# Replacements in an antibody Fv modelled against bacterial acylphosphatase

The target is a bacterial acylphosphatase, a small enzyme that hydrolyses acyl phosphates. The site spans one face of a helix, the neighbouring strands and a short loop.

Target sequence: MIAKRLRVHGLVQGVGFRFSAMHEARQLGVNGWVRNRLDGSVEIQVEGGADAVNAMMRWAAHGPASARVVRLEVRDEKLEGCKDFSEHATY

Starting Fv: VH: EVQLVESGGGLVQPGGSLRLSCAASGFDSELDYTNWVRQAPGKGLEWVGQIGGSVFDYTTHYAESVKGRFTISRDDSKNSLYLQMNSLKTEDTAVYYCARDDMFTGKPFDYWGQGTTVTVSS VL: DIVMTQTPLSLSVTPGQPASISCKSSQSLLLTRRLTLLNWVLQKPGQSPQRLIYEVSNRGSGVPDRFSGSGSGTDFTLKISRVEAEDVGVYYCMQDLKGYTFGQGTKLEIK

The structures and binding effects here are computed, so they are plausible estimates rather than measurements. Binder residues carry H: (heavy) or L: (light), target residues have no prefix, and numbering is sequential along each chain.

Initially, CDR-H1 and CDR-H2 meet the helix at R58, A61 and H62, while CDR-H3 lies against the strand around L72. The light chain reaches G10, L11, L38, D39, R68, V70 and R71. Each mutant is built on and compared with the baseline, the best design so far.

## H:L31D, H:M103G, L:L31Q and L:E55I

With these replacements, the Fv is predicted to bind less strongly, so the baseline stays. The mutant cannot be placed reliably. In the baseline, H:M103 rests against R71 and L72, L:L31 covers G10, L11 and R68, and L:E55 forms a salt bridge with R71. Losing any of these could hurt.

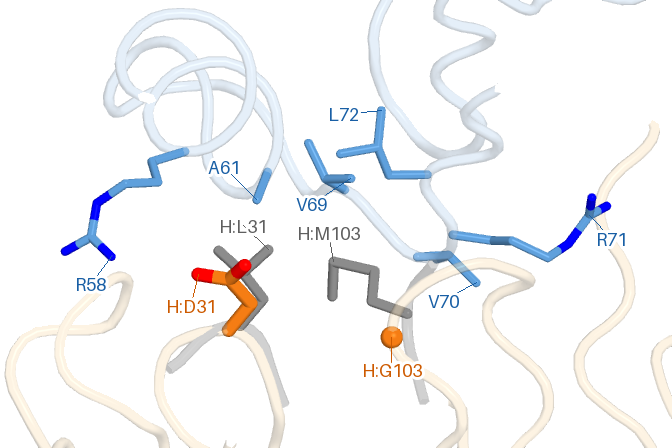
H:M103G and H:L31D overlaid on the baseline pose near R58, A61, R71 and L72, with old side chains gray, new ones orange and target residues blue. In every panel, a dashed line is a polar contact in that particular model; a bond that most other predictions lack is treated as absent in the text.

## H:F104Y and L:D96N

This mutant is expected to associate more readily and becomes the baseline. In CDR-H3, tyrosine keeps the packing against M57 and V74 but loses L72. In CDR-L3, asparagine removes a charge and preserves the backbone hydrogen bond to R68. These contacts do not explain the gain.

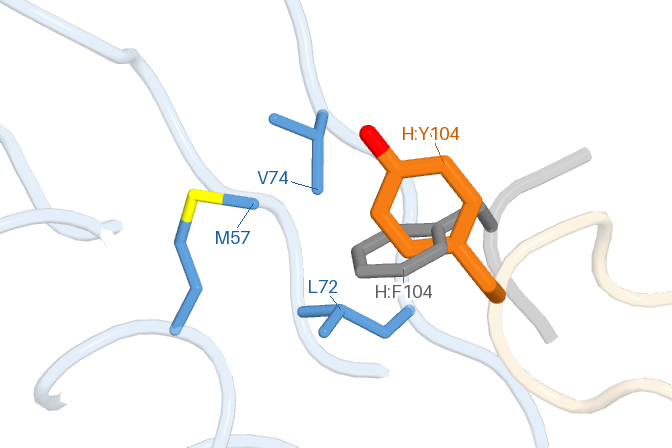
H:F104Y beside M57, L72 and V74.

## H:T105S and H:D110A

Incorporating this CDR-H3 pair greatly boosts predicted affinity, and both are carried forward. Neither original residue contacts the target steadily, and serine only grazes R71. Nearby H:Y104 trades M57 for L72, suggesting an indirect effect on how the loop sits.

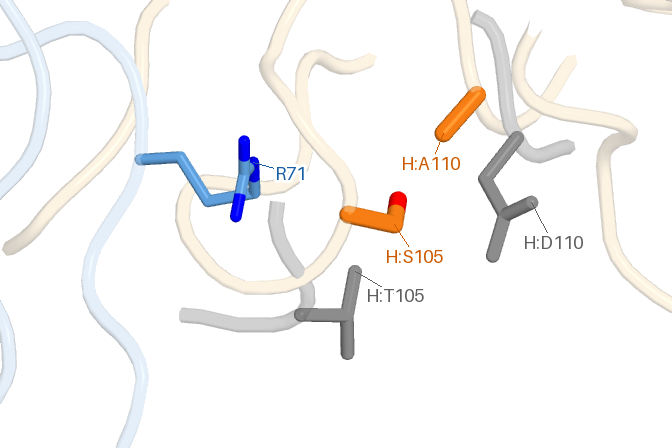
H:T105S and H:D110A with R71.

## H:M103I

H:M103I is favorable for modelled binding and is kept. Isoleucine retains the backbone hydrogen bond with L72 and the packing against A61, V69 and R71, while its side chain exchanges L72 for V70. H:K107 gains a backbone hydrogen bond with V70. A β-branched residue may suit this pairing along a target strand.

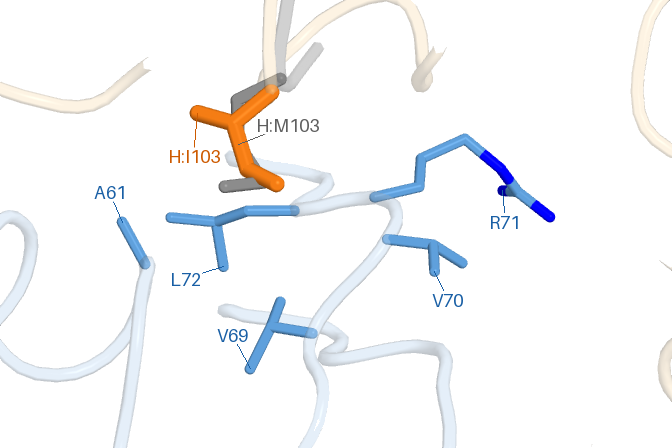
H:M103I among A61, V69, V70, R71 and L72.

## H:L31F

The H:L31F mutant seems, by prediction, to bind far less strongly and is set aside. The CDR-H1 ring adds M57 to leucine's contacts with R58 and A61. However, H:D28 loses its salt bridge to R58, H:I103 leaves A61, and H:K107 loses its bond to V70. The extra bulk may displace its neighbours in this setting.

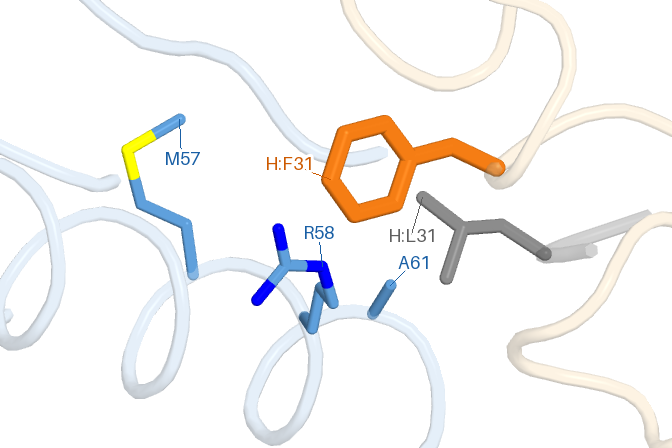
H:L31F beside M57, R58 and A61.

## H:Y104F

With H:Y104F, the Fv is predicted to bind about as strongly, so tyrosine stays. Both rings contact L72 and V74, and phenylalanine also reaches M57. The hydroxyl appears dispensable, which hints that L:D96N contributes to the earlier gain.

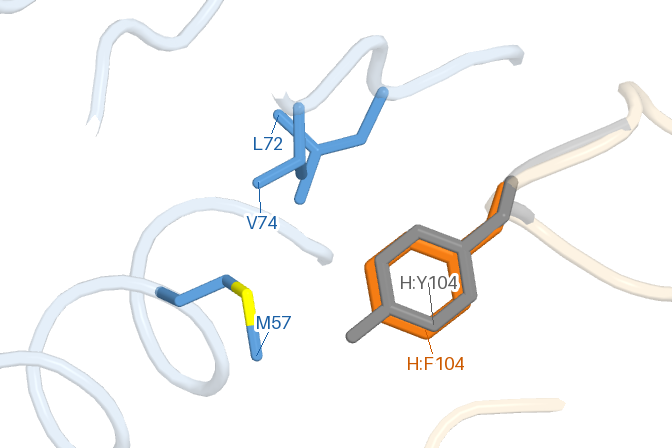
H:Y104F beside M57, L72 and V74.

## H:G106Y and L:E55M

This mutant is expected to associate far less readily and is dropped. Its placement is uncertain. Tyrosine may crowd V70 and R71 where the CDR-H3 glycine just brushes them, and methionine in CDR-L2 cannot supply glutamate's salt bridge to R71.

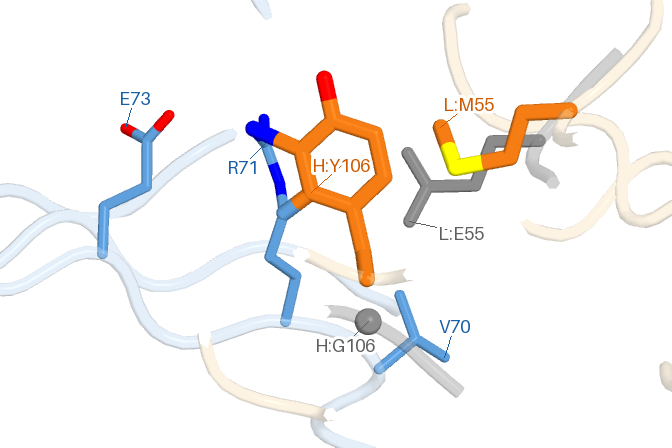
H:G106Y and L:E55M near V70, R71 and E73.

## H:S105T

Restoring threonine sharply reduces predicted affinity, so serine stays. Threonine scarcely reaches R71, yet H:K107 loses its hold on V70 and H:D28 its salt bridge to R58. The added methyl probably disturbs the loop's shape. This isolated reversal supports a role for serine in the earlier paired gain.

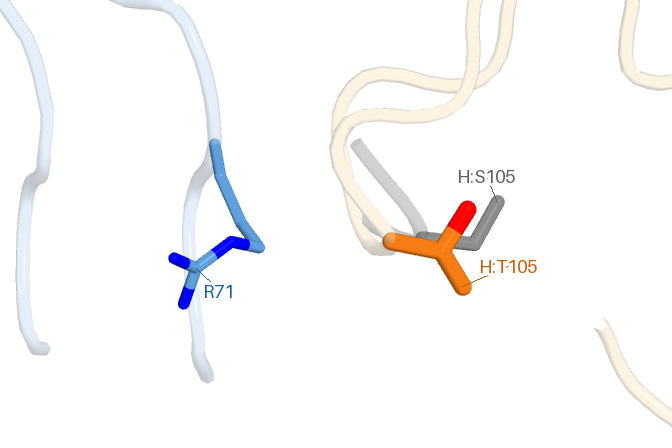
H:S105T near R71.

## H:L31Q, H:V55L, H:I103V and H:G106I

This set is strongly unfavorable for modelled binding and is not kept. No dependable complex emerges. Possible costs include polar glutamine where leucine meets R58 and A61, a smaller side chain against V69 and V70, and bulk in place of a flexible glycine.

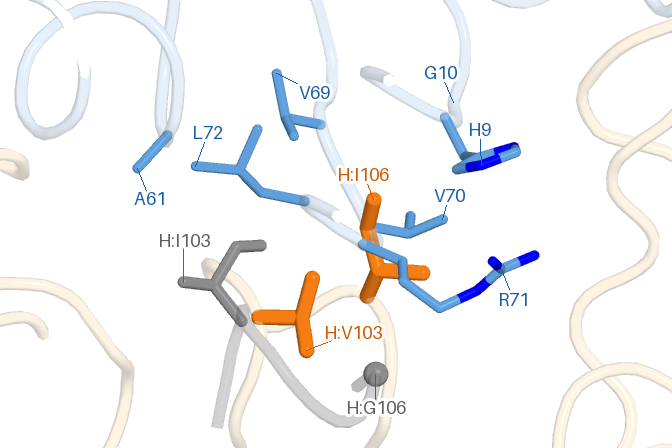
H:I103V and H:G106I overlaid on the baseline pose near A61, V69, V70, R71 and L72.

## H:E30Q, H:L31D, L:R34H and L:Y54D

In the model, this mutant binds less strongly, leaving the baseline unchanged. H:D31 gains a salt bridge to R58, but those from H:E30 and H:D28 disappear. L:H34 adds a hydrogen bond to the D39 backbone, while the framework replacement L:Y54D gives up a faint touch on R71. CDR-H3 also loses contacts with V70 and R71, so the new polar bonds apparently fail to compensate.

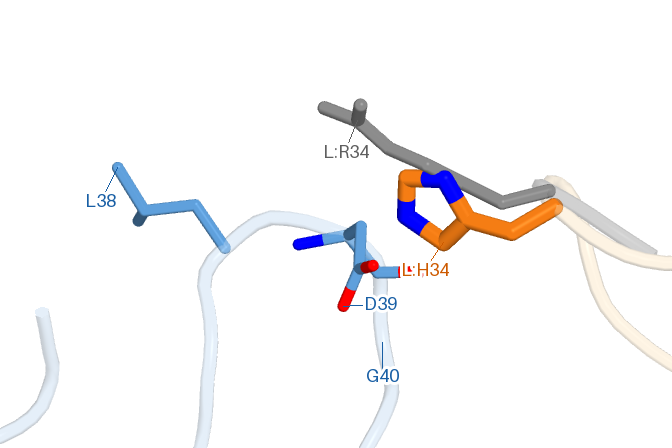
L:R34H beside L38, D39 and G40.

## H:F56T and L:L31Q

With this pair, the Fv is predicted to bind far less strongly, and neither is kept. The mutant has no trustworthy pose. Polar side chains replace the ring against H62 and the leucine over G10 and L11, plausibly weakening packing by both chains.

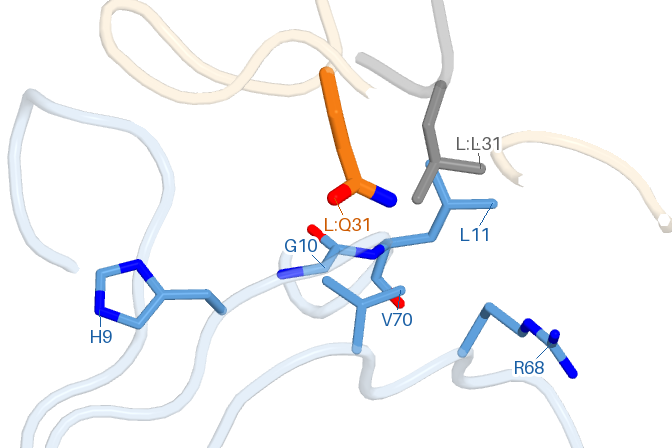
L:L31Q near G10, L11 and R68.

## H:D28L, H:I103Y, H:Y104F and L:L97N

This mutant is expected to associate far less readily and is discarded. Its contacts cannot be assigned with confidence. Leucine cannot make the salt bridge from H:D28 to R58, and tyrosine may be too large for the space H:I103 fills between helix and strand.

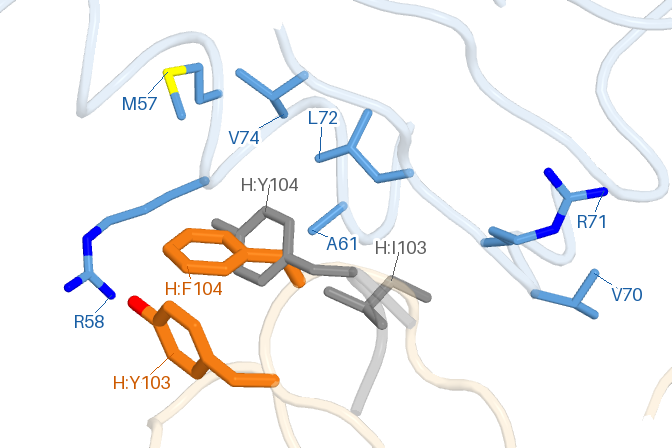
H:I103Y and H:Y104F overlaid on the baseline pose near M57, A61, L72 and V74.

## H:L31R and H:V55I

Incorporating these replacements reduces predicted affinity, so the baseline stands. In CDR-H2, isoleucine contacts H62 as valine does. Arginine keeps leucine's packing partners but brings positive charge close to R58, making repulsion a likely contributor. L:T32 also loses L11.

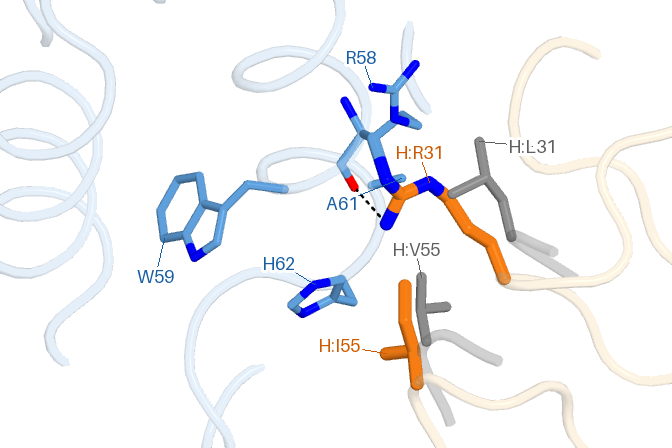
H:L31R and H:V55I beside R58, A61 and H62.

## H:F56S

H:F56S is unfavorable for modelled binding and is not adopted. The CDR-H2 phenylalanine lies against H62, whereas serine hardly reaches it. The histidine probably benefits from a broad aromatic partner.

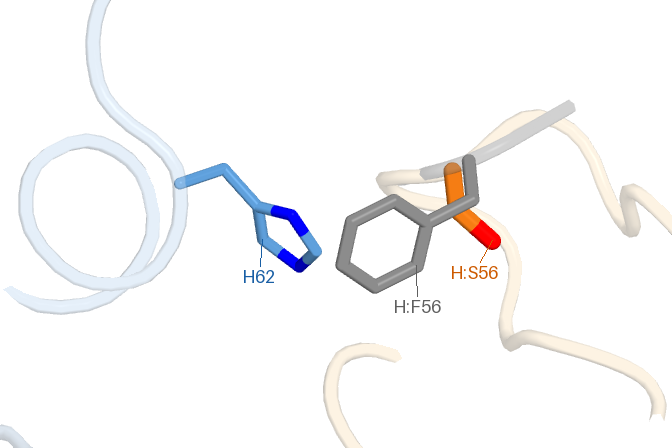
H:F56S beside H62.

## H:E30D, H:L31F, H:Y104F and H:K107V

By prediction, this mutant binds more strongly, and it becomes the baseline. H:D30 rests against R58 without glutamate's salt bridge, H:F31 adds M57, and H:F104 keeps L72 and V74. H:V107 gives up lysine's contacts with V70. Elsewhere, H:V55 gains R58 and A61, and L:R34 bonds to the D39 backbone.

Since H:L31F alone fares badly, context evidently matters. The accompanying replacements may let the ring settle against the helix, but none can be credited individually.

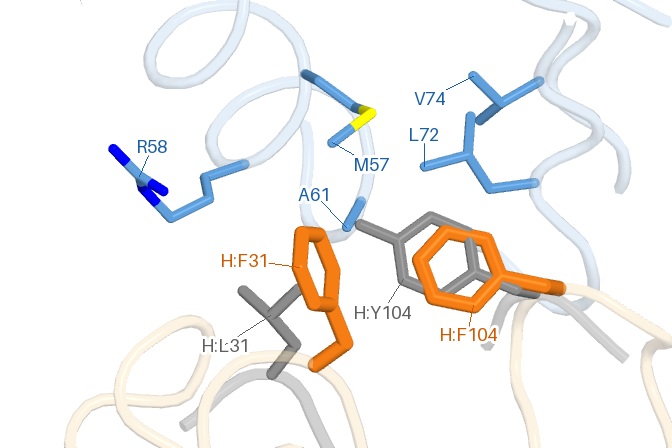
H:L31F and H:Y104F with M57, R58, A61, L72 and V74.

## H:D30R and L:R34K

With these replacements, the Fv is predicted to bind less strongly, so neither is retained. H:R30 places like charge beside R58, while lysine in CDR-L1 loses arginine's hydrogen bond and packing with D39. Either could account for the decline.

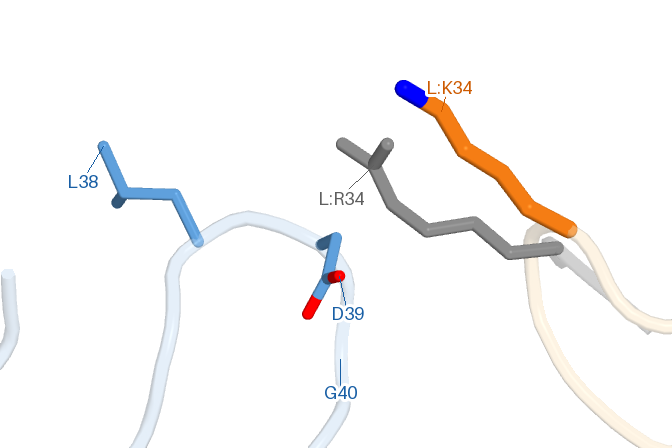
L:R34K near L38, D39 and G40.

## H:F31N

The H:F31N mutant is expected to associate less readily, so phenylalanine stays. Asparagine still meets R58 and A61 but misses M57. H:V55 also loses A61, and L:R34 its bond to D39. In this background, the larger nonpolar ring seems to suit the helix better.

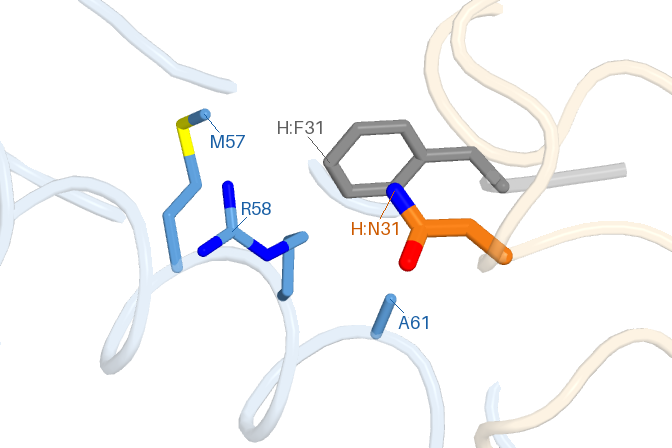
H:F31N beside M57, R58 and A61.

## The best design and what the target favors

The best design carries H:E30D, H:L31F, H:M103I, H:T105S, H:K107V, H:D110A and L:D96N. It is predicted to bind far more strongly than the start, with a confidently modelled interface.

Final Fv: VH: EVQLVESGGGLVQPGGSLRLSCAASGFDSDFDYTNWVRQAPGKGLEWVGQIGGSVFDYTTHYAESVKGRFTISRDDSKNSLYLQMNSLKTEDTAVYYCARDDIFSGVPFAYWGQGTTVTVSS VL: DIVMTQTPLSLSVTPGQPASISCKSSQSLLLTRRLTLLNWVLQKPGQSPQRLIYEVSNRGSGVPDRFSGSGSGTDFTLKISRVEAEDVGVYYCMQNLKGYTFGQGTKLEIK

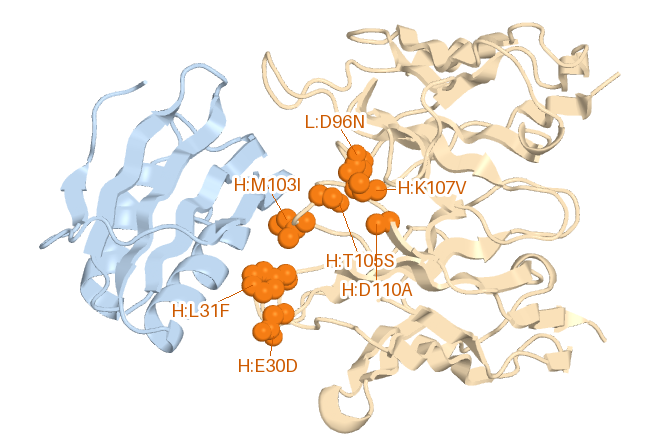
The whole final complex, with the target pale blue, the binder pale orange and side chains that differ from the start as orange spheres.

Along the strand, the predictions favor isoleucine at H:103, its backbone paired with L72, and either phenylalanine or tyrosine at H:104 against L72 and V74. Serine is strongly preferred to threonine at H:105. On the helix, they favor an aromatic ring at H:56 against H62 and a hydrophobic residue at H:31, with phenylalanine succeeding only alongside its companion replacements.

In the light chain, the favored design keeps leucine at L:31 over G10 and L11, arginine at L:34 on D39, glutamate at L:55 opposite R71, and backbone hydrogen bonds to R68 from L:96 and L:97, though none is tested alone. Combined replacements also suggest avoiding positive charge near R58, glycine or tyrosine at H:103, and bulk at H:106.